A lysine projects from one helix of the target, a GYD domain-containing protein from Planctomycetota. Beside it runs a second helix whose alanines and glycines leave a shallow surface between leucines. Every structure and outcome here is a prediction, with no affinity measurement behind it.

Target sequence: MVRYLVLLKFTDQGIRNVADSIDRATAFRKAARDKGAEVEAHFWTLGAYDGVFILRAPDEATAAGLVLGLGHTASVSTNMLRAFDEAEFEEVLGHAT

Starting binder, 63 residues: DPELAQRVTEIVSEAIQEEGSLTKEEAIEALRERLGDEGDEPDVISLAIRILDTYNEFVEENQ

Here is the predicted structure of the unmutated complex.
């Protein structure tokens, strides 16, 4: 399992209605579950980004394909950050040393 | 390799955004252009193809 933070910005199309954003998030959760992934958390945000969600997926390809699919709807642009918890990051440091 | 996986994801993402769609052959070419010899590694190519398959399935199912 791999974890990503996905940063969201509304496009011009996506900015028109918050209610569409909520329904879209619900649909994405279902699509993610159908591929063996899970949205662990989702927040709408103010500032440089309009939202963030945490995606846990069986592998990188599943995560990337789902997030690219979300961007295909042209309502949000996405930026994916591969995330590590403390134990995972300790393992990353071991390979770097 | 998380860093290599992230680079592959970025390359495929940029190619899809630029072209609107992407064939497997176009993805492999983009990998070679951006990664050189690493772009020919079987696990790199397999990752890119799996990203495309997942993306295309999502688009088809959620039209």
């Amino acid at each position: 399992m791999v974890r990503y933070l996905v940063l969201l910005k509304f496009t011009d199309q996506g900015i028109r209605n918050v209610a569409d954003s909520i329904d879209r998030a619900t649909a994405f959760r279902k699509a993610a579950r159908d591929k063996g992934a899970e949205v662990e958390a989702h927040f709408w945000t103010l500032g440089a980004y309009d939202g963030v969600f945490i995606l846990r997926a069986p592998d990188e390809a599943t995560a990337a394909g789902l997030v690219l699919g979300l961007g295909h709807t042209a309502s949000v642009s996405t930026n994916m950050l591969r995330a590590f918890d403390e134990a995972e990051f300790e393992e990353v440091l071991g390979h770097a040393t | 390799d998380p860093e290599l996986a992230q680079r592959v994801t970025e390359i495929v993402s940029e190619a899809i955004q630029e072209e609107g769609s992407l064939t497997k052959e176009e993805a492999i070419e983009a990998l070679r252009e951006r990664l050189g010899d690493e772009g020919d590694e079987p696990d790199v190519i397999s990752l890119a193809i799996r990203i495309l398959d997942t993306y295309n399935e999502f688009v088809e199912e959620n039209q």

The binder's helix 3 lies along target residues A61 to H72 and reaches the lysine, K35, while helix 1 meets target E60, A64, L68, M80 and F84. Each variant is built on and compared with the parent sequence, the best design up to that point. Swaps always refer to binder residues.

## Variant 1: F58I

Binder F58 rests against target F28, A31, L66, G69 and L70. Owing to F58I, the modelled complex strengthens, and this becomes the parent sequence. I58 meets target K35, G65 and L66, while binder T54 loses target T62. The smaller side chain may sit more easily among its present neighbours, but the contacts alone do not explain the gain.

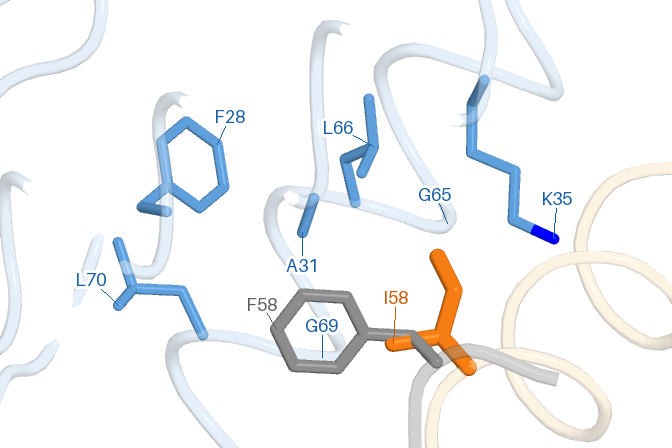
F58I near target F28, K35 and L66, with the old side chain gray, the new one orange and target residues blue. Throughout, dashed lines are the polar contacts of just the one model drawn; the text goes by what most predictions agree on, which may be fewer bonds.

## Variant 2: R50V, I58R, V59Q, Q63W

Binder R50 touches target A61, I58 lies by target L66, and V59 meets target H72; Q63 has no lasting partner. Introduce these swaps and what you get is a steep decline in predicted binding. No reliable bound arrangement emerges. Arginine at 58 plausibly suits neither the greasy patch nor the nearby positive charge of target K35.

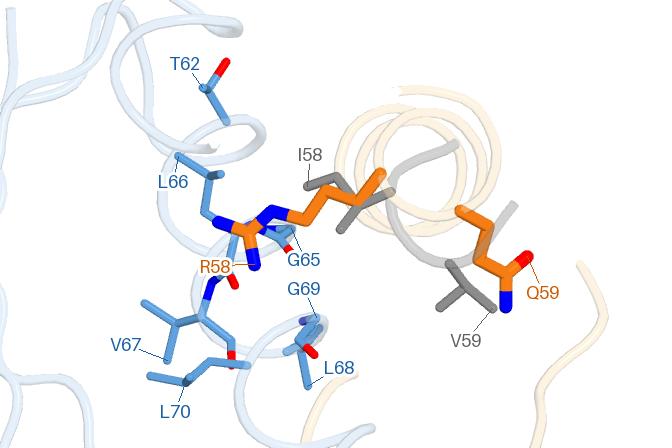
I58R and V59Q overlaid on the parent's pose, near target L66, G69 and L70.

## Variant 3: R50N, E57D, Q63E

Binder R50 leans on target A61, E57 forms a salt bridge with target K35, and Q63 is free. Relative to the parent sequence, these swaps make the computed interaction far weaker. The binder's placement becomes uncertain. Aspartate keeps the charge but shortens the reach, and asparagine loses both arginine's length and its charge; either could matter.

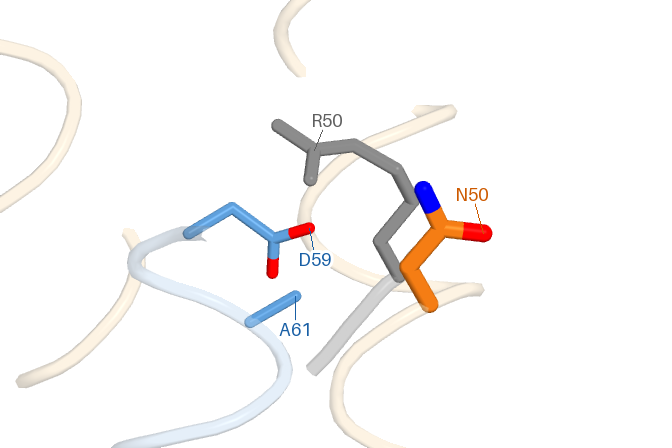
R50N beside target D59 and A61.

## Variant 4: L47M, I51T, T54I, E61Y

Binder L47 and I51 cover target A61, with I51 also on A64. Binder T54 sits over target G65, and E61 pairs with target K35. The predicted interaction suffers badly, leaving no dependable pose. A polar threonine against alanines and the removal of an acid are both possible causes.

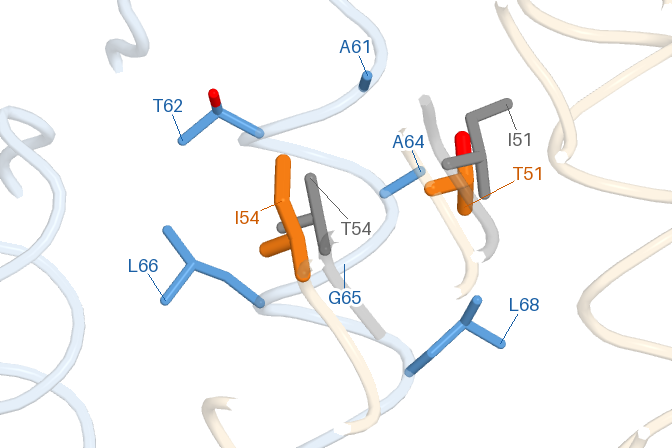
I51T and T54I near target A61, A64 and G65.

## Variant 5: Q17Y, L47M, I58F, E61Q

Binder Q17 grazes target L68 and T78, while L47, I58 and E61 engage target A61, L66 and K35, respectively. These swaps are evaluated together, and the computed call is unfavorable.

F58 regains target F28, A31, G69 and L70, but Y17 and Q61 find no stable partner and M47 only brushes target A61. Binder Q6 also loses its hydrogen bond to the target M80 backbone. The polar losses may outweigh added packing elsewhere.

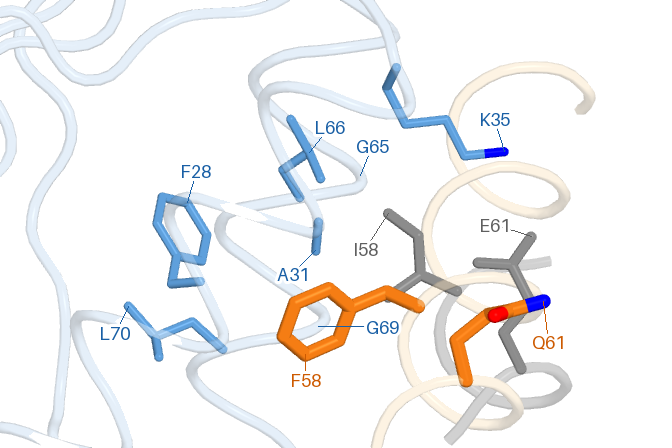
I58F and E61Q near target F28, A31 and K35.

## Variant 6: L31V

Binder L31, in helix 2, makes no sustained contact with the target. With L31V, the modelled complex holds about as well as before, and the parent sequence stays. Valine is likewise away from the interface, which probably explains the indifference.

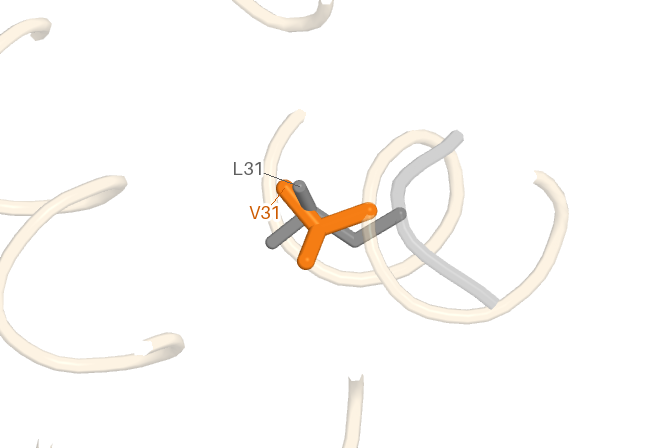
L31V, with no target residue close enough to draw.

## Variant 7: Q6K, S13Y, Y55N

Binder Q6 hydrogen-bonds to the target M80 backbone, and S13 touches target L68. Binder Y55 covers target L68 and G69 and hydrogen-bonds to H72. Introduce these swaps and predicted binding falls sharply, with no trustworthy pose. Asparagine cannot cover what a ring does, and tyrosine may be too bulky at 13.

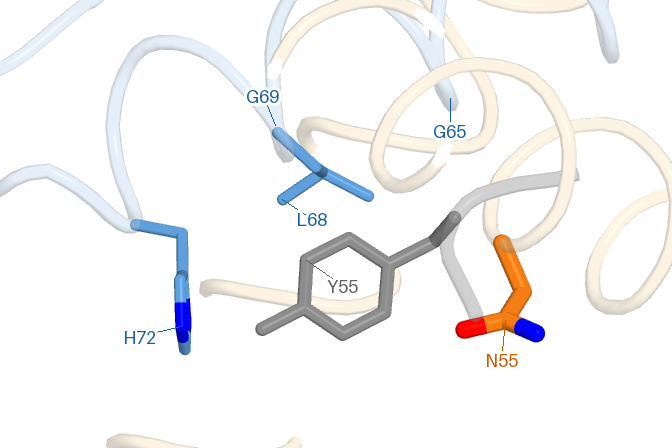
Y55N overlaid on the parent's pose, near target L68, G69 and H72.

## Variant 8: R50F, Y55V, E57V, Q63E

Binder R50, Y55 and E57 contact target A61, L68 and K35, respectively, while Q63 is unengaged. Relative to the parent sequence, this set makes the expected interaction much weaker. The model cannot settle on a complex. Two charges and the tyrosine ring vanish together, and the hydrophobic replacements apparently cannot compensate.

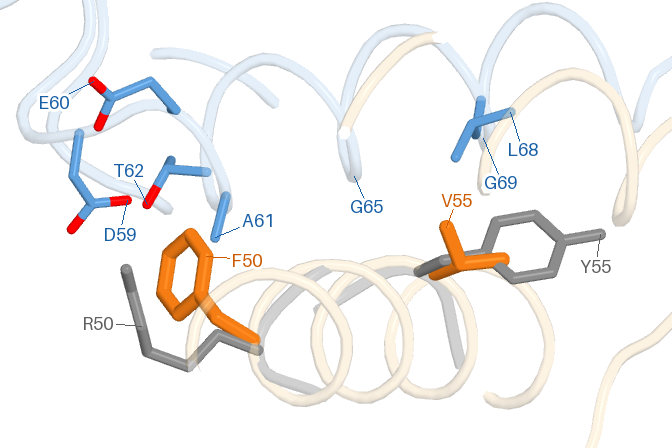
Y55V and R50F overlaid on the parent's pose, near target D59, A61 and L68.

## Variant 9: Q17E, L47M, Y55R, E57Q

Binder Q17 skims target L68, L47 meets target A61, Y55 spans target L68 to H72, and E57 pairs with target K35. The computed interaction suffers heavily, and no convincing pose remains. Arginine may be a poor cover for the nonpolar surface under 55, and glutamine cannot form a salt bridge.

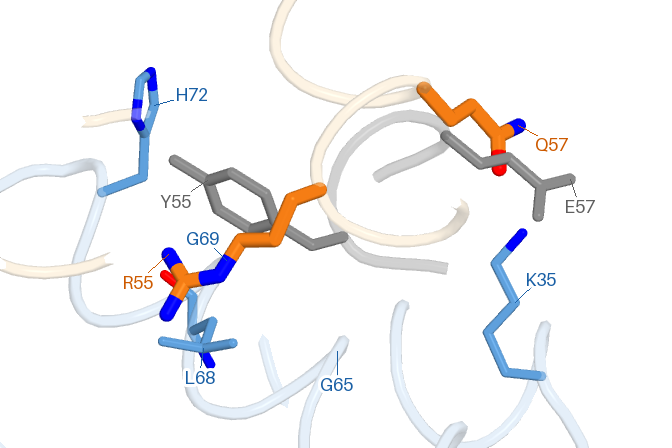
Y55R and E57Q overlaid on the parent's pose, near target K35, L68 and H72.

## Variant 10: T9I, I16L, E41L

Binder T9 only grazes target A64 and M80, I16 touches target L68, and E41 lies in a loop off the interface. The predicted verdict on these swaps is favorable, and all three enter the parent sequence.

I9 nestles against target Y4 and A64, L16 keeps target L68, and L41 remains unengaged. Binder Y55 gains packing against target H72, while S13 loses target L68. Replacing a hydroxyl with hydrocarbon at 9 is a likely contributor, though that swap is not isolated.

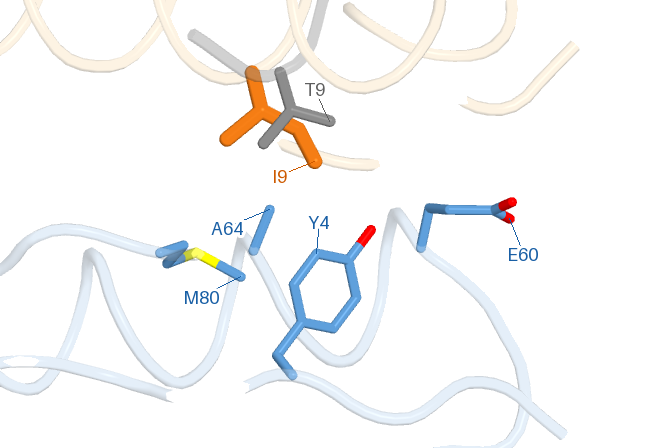
T9I among target Y4, E60, A64 and M80.

## Variant 11: A5V, S13A, T54V, I58F

Binder A5 and S13 lightly touch target E60 and L68, respectively; T54 sits on target G65 and I58 on target L66. Owing to these swaps, the modelled complex strengthens, and all four are carried forward.

V5 and A13 now rest firmly on their partners. V54 reaches target K35, T62 and G65, F58 recovers its original patch, and binder E57 adds packing against K35. Shedding the hydroxyls at 13 and 54 probably suits these largely nonpolar surroundings. Phenylalanine, displaced in variant 1, now belongs to an improved design, so its value may depend on its neighbours.

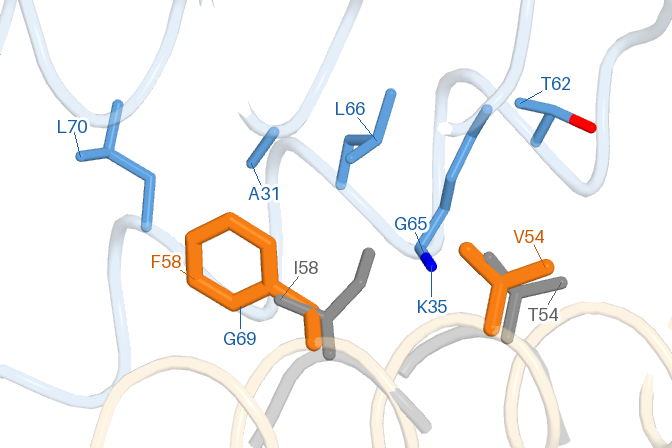
I58F and T54V near target A31, K35, G65 and L66.

## Variant 12: I9R

Binder I9 lies against target Y4 and A64. Introduce I9R and what you get is a large drop in predicted binding, without a credible pose. This single swap suggests that the spot accommodates a compact hydrophobe but not a long, charged side chain.

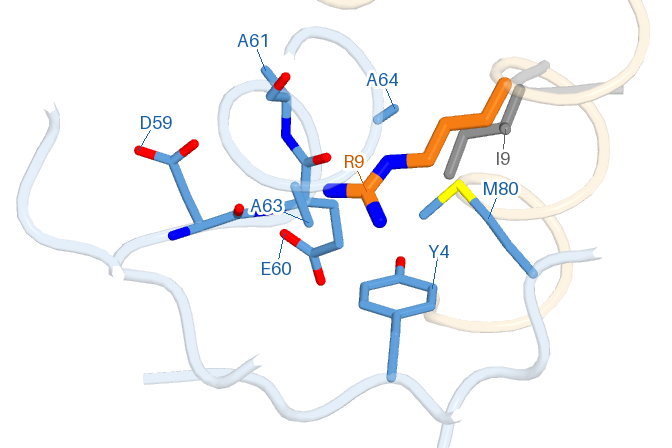
I9R overlaid on the parent's pose, near target Y4, E60, A64 and M80.

## Variant 13: A13G, F58L, E61Q

Binder A13 touches target L68, F58 fills the patch around target F28, and E61 pairs with target K35. Relative to the parent sequence, these swaps make the computed interaction weaker. G13 scarcely reaches L68, L58 keeps only target L66 and G69, and both Q61 and binder V54 are out of steady contact with K35. Each swap gives something up, so the cost may be shared.

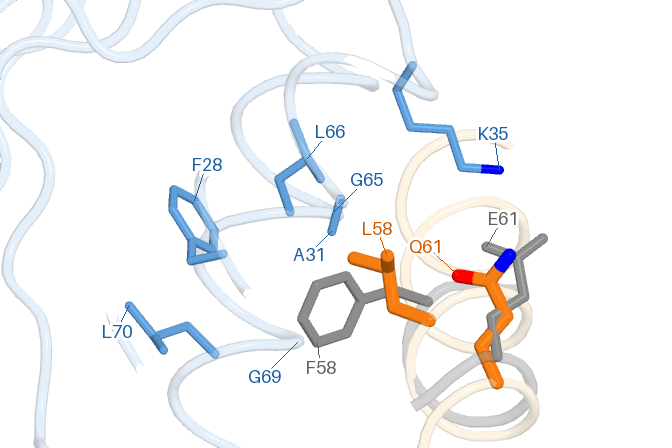
F58L and E61Q near target F28, K35, L66 and G69.

## Variant 14: E61W

Binder E61 forms a salt bridge with target K35. The predicted interaction between the target and the E61W variant suffers. Tryptophan merely brushes target K30, and binder V54 loses K35. The ring apparently offers too little to replace the charge pair.

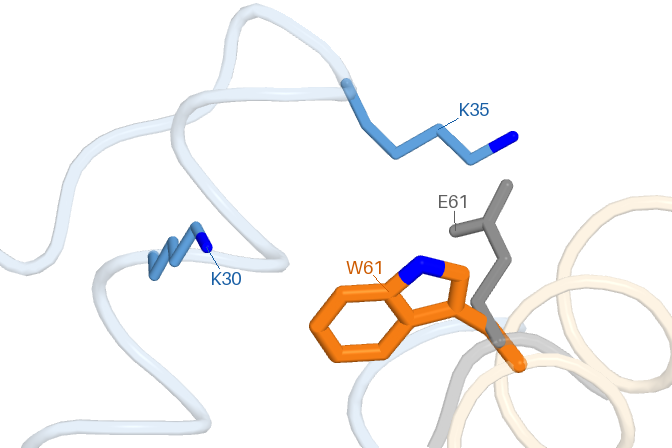
E61W near target K30 and K35.

## Variant 15: Q6L, R50N, I51Y

Binder Q6 bonds to the target M80 backbone, R50 now pairs with target D59, and I51 covers target A61 and A64. The computed call on these swaps is strongly unfavorable, and the binder has no well-defined position. Leucine cannot supply the hydrogen bond, asparagine cannot supply the charge, and tyrosine may crowd the alanines.

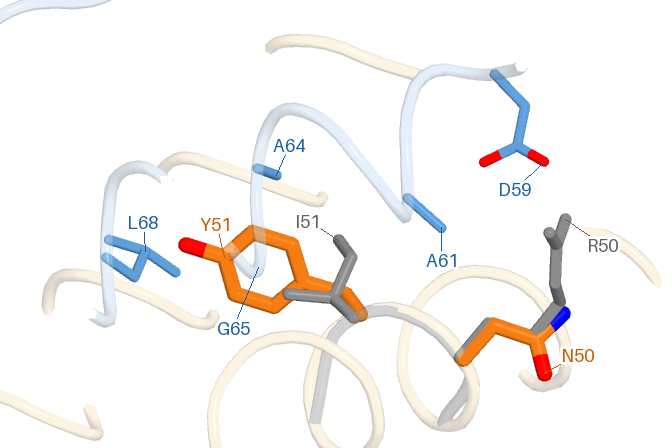
I51Y and R50N overlaid on the parent's pose, near target D59, A61 and A64.

## Variant 16: L47V, Y55F, F58Y

Binder L47 touches target A61, Y55 covers target L68, G69 and H72, and F58 occupies the patch by target F28. With these swaps, the modelled complex is about as strong as before, and the parent sequence stays.

V47 loosens, F55 adds target G65, and Y58 keeps its patch except target L66. Binder V54 trades target K35 for L66, and the binder's E61 salt bridge disappears. Keeping both rings may preserve enough packing to make that loss tolerable.

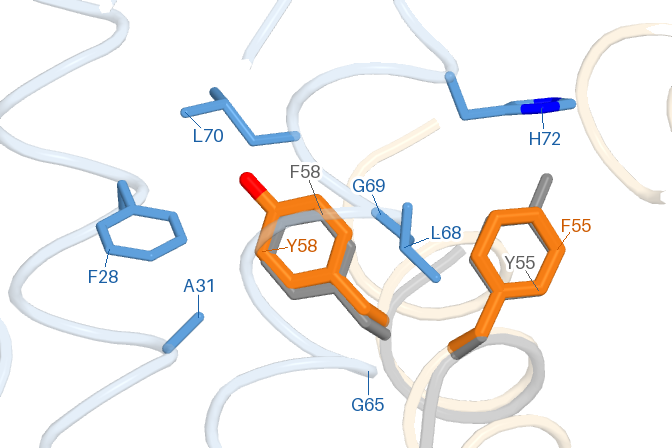
F58Y and Y55F near target F28, L68, G69 and H72.

## Variant 17: Y55F

Binder Y55 lies across target L68, G69 and H72. Introduce Y55F alone and there is no real shift in predicted binding, so tyrosine is retained. Phenylalanine touches the same residues, implying that the hydroxyl adds little to what the ring provides.

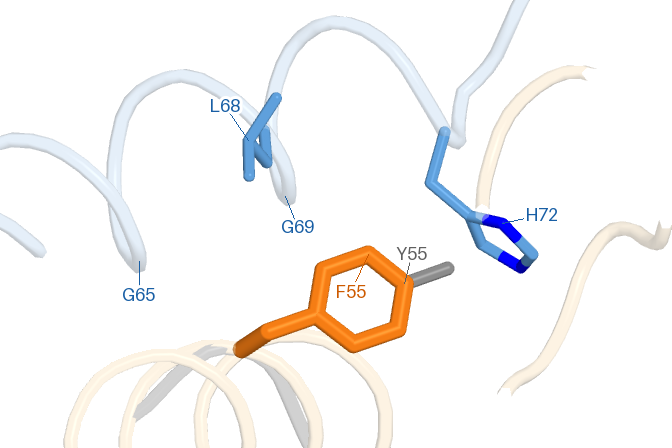
Y55F beside target L68, G69 and H72.

## Variant 18: Q6N, V12Y, E57K

Binder Q6 bonds to the target M80 backbone, V12 skims target L68, and E57 pairs with target K35. Relative to the parent sequence, these swaps make the predicted interaction far weaker.

N6 keeps its bond and adds one to target N79, and Y12 settles on L68, but K57 hardly meets K35. Helix 1 gains contacts with target E60, A64 and R82, while binder P2, I9 and A13 lose target F84, Y4 and L68, respectively. Repulsion between lysines and a shifted helix plausibly outweigh the additions.

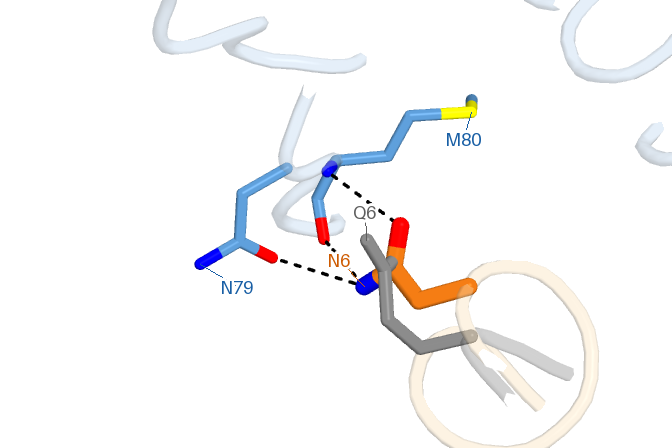
Q6N near target N79 and M80, with the old binder overlaid on the new pose.

## What the target asks of a binder

The best design is variant 11, predicted to bind far better than the start, with a confidently modelled interface. It carries A5V, T9I, S13A, I16L, E41L and T54V.

Final sequence: DPELVQRVIEIVAEALQEEGSLTKEEAIEALRERLGDEGDLPDVISLAIRILDVYNEFVEENQ

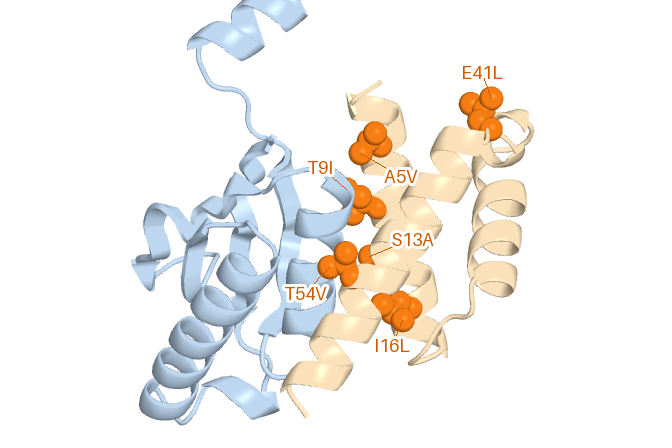
The final complex, with the target pale blue, the binder pale orange and side chains that differ from the start as orange spheres.

The predictions favor nonpolar cover for the target's alanine- and glycine-rich helix. Binder helix 3 supplies L47, I51 and V54, then a ring at 55, either tyrosine or phenylalanine. Position 58 takes a hydrophobe: phenylalanine in the final setting, although isoleucine does better in the starting one. On helix 1, the favored set is V5, I9, A13 and L16, with I9 against target Y4 and A64.

Around this core, the models favor keeping binder Q6 for the target M80 backbone, R50 for target D59, and E57 and E61 for target K35. Of these, only 61 is tested alone, and its salt bridge is not always essential. The clearest things to avoid are arginine at 9 and tryptophan at 61. Combined swaps also caution against removing the ring at 55, replacing R50, or placing a positive charge opposite target K35.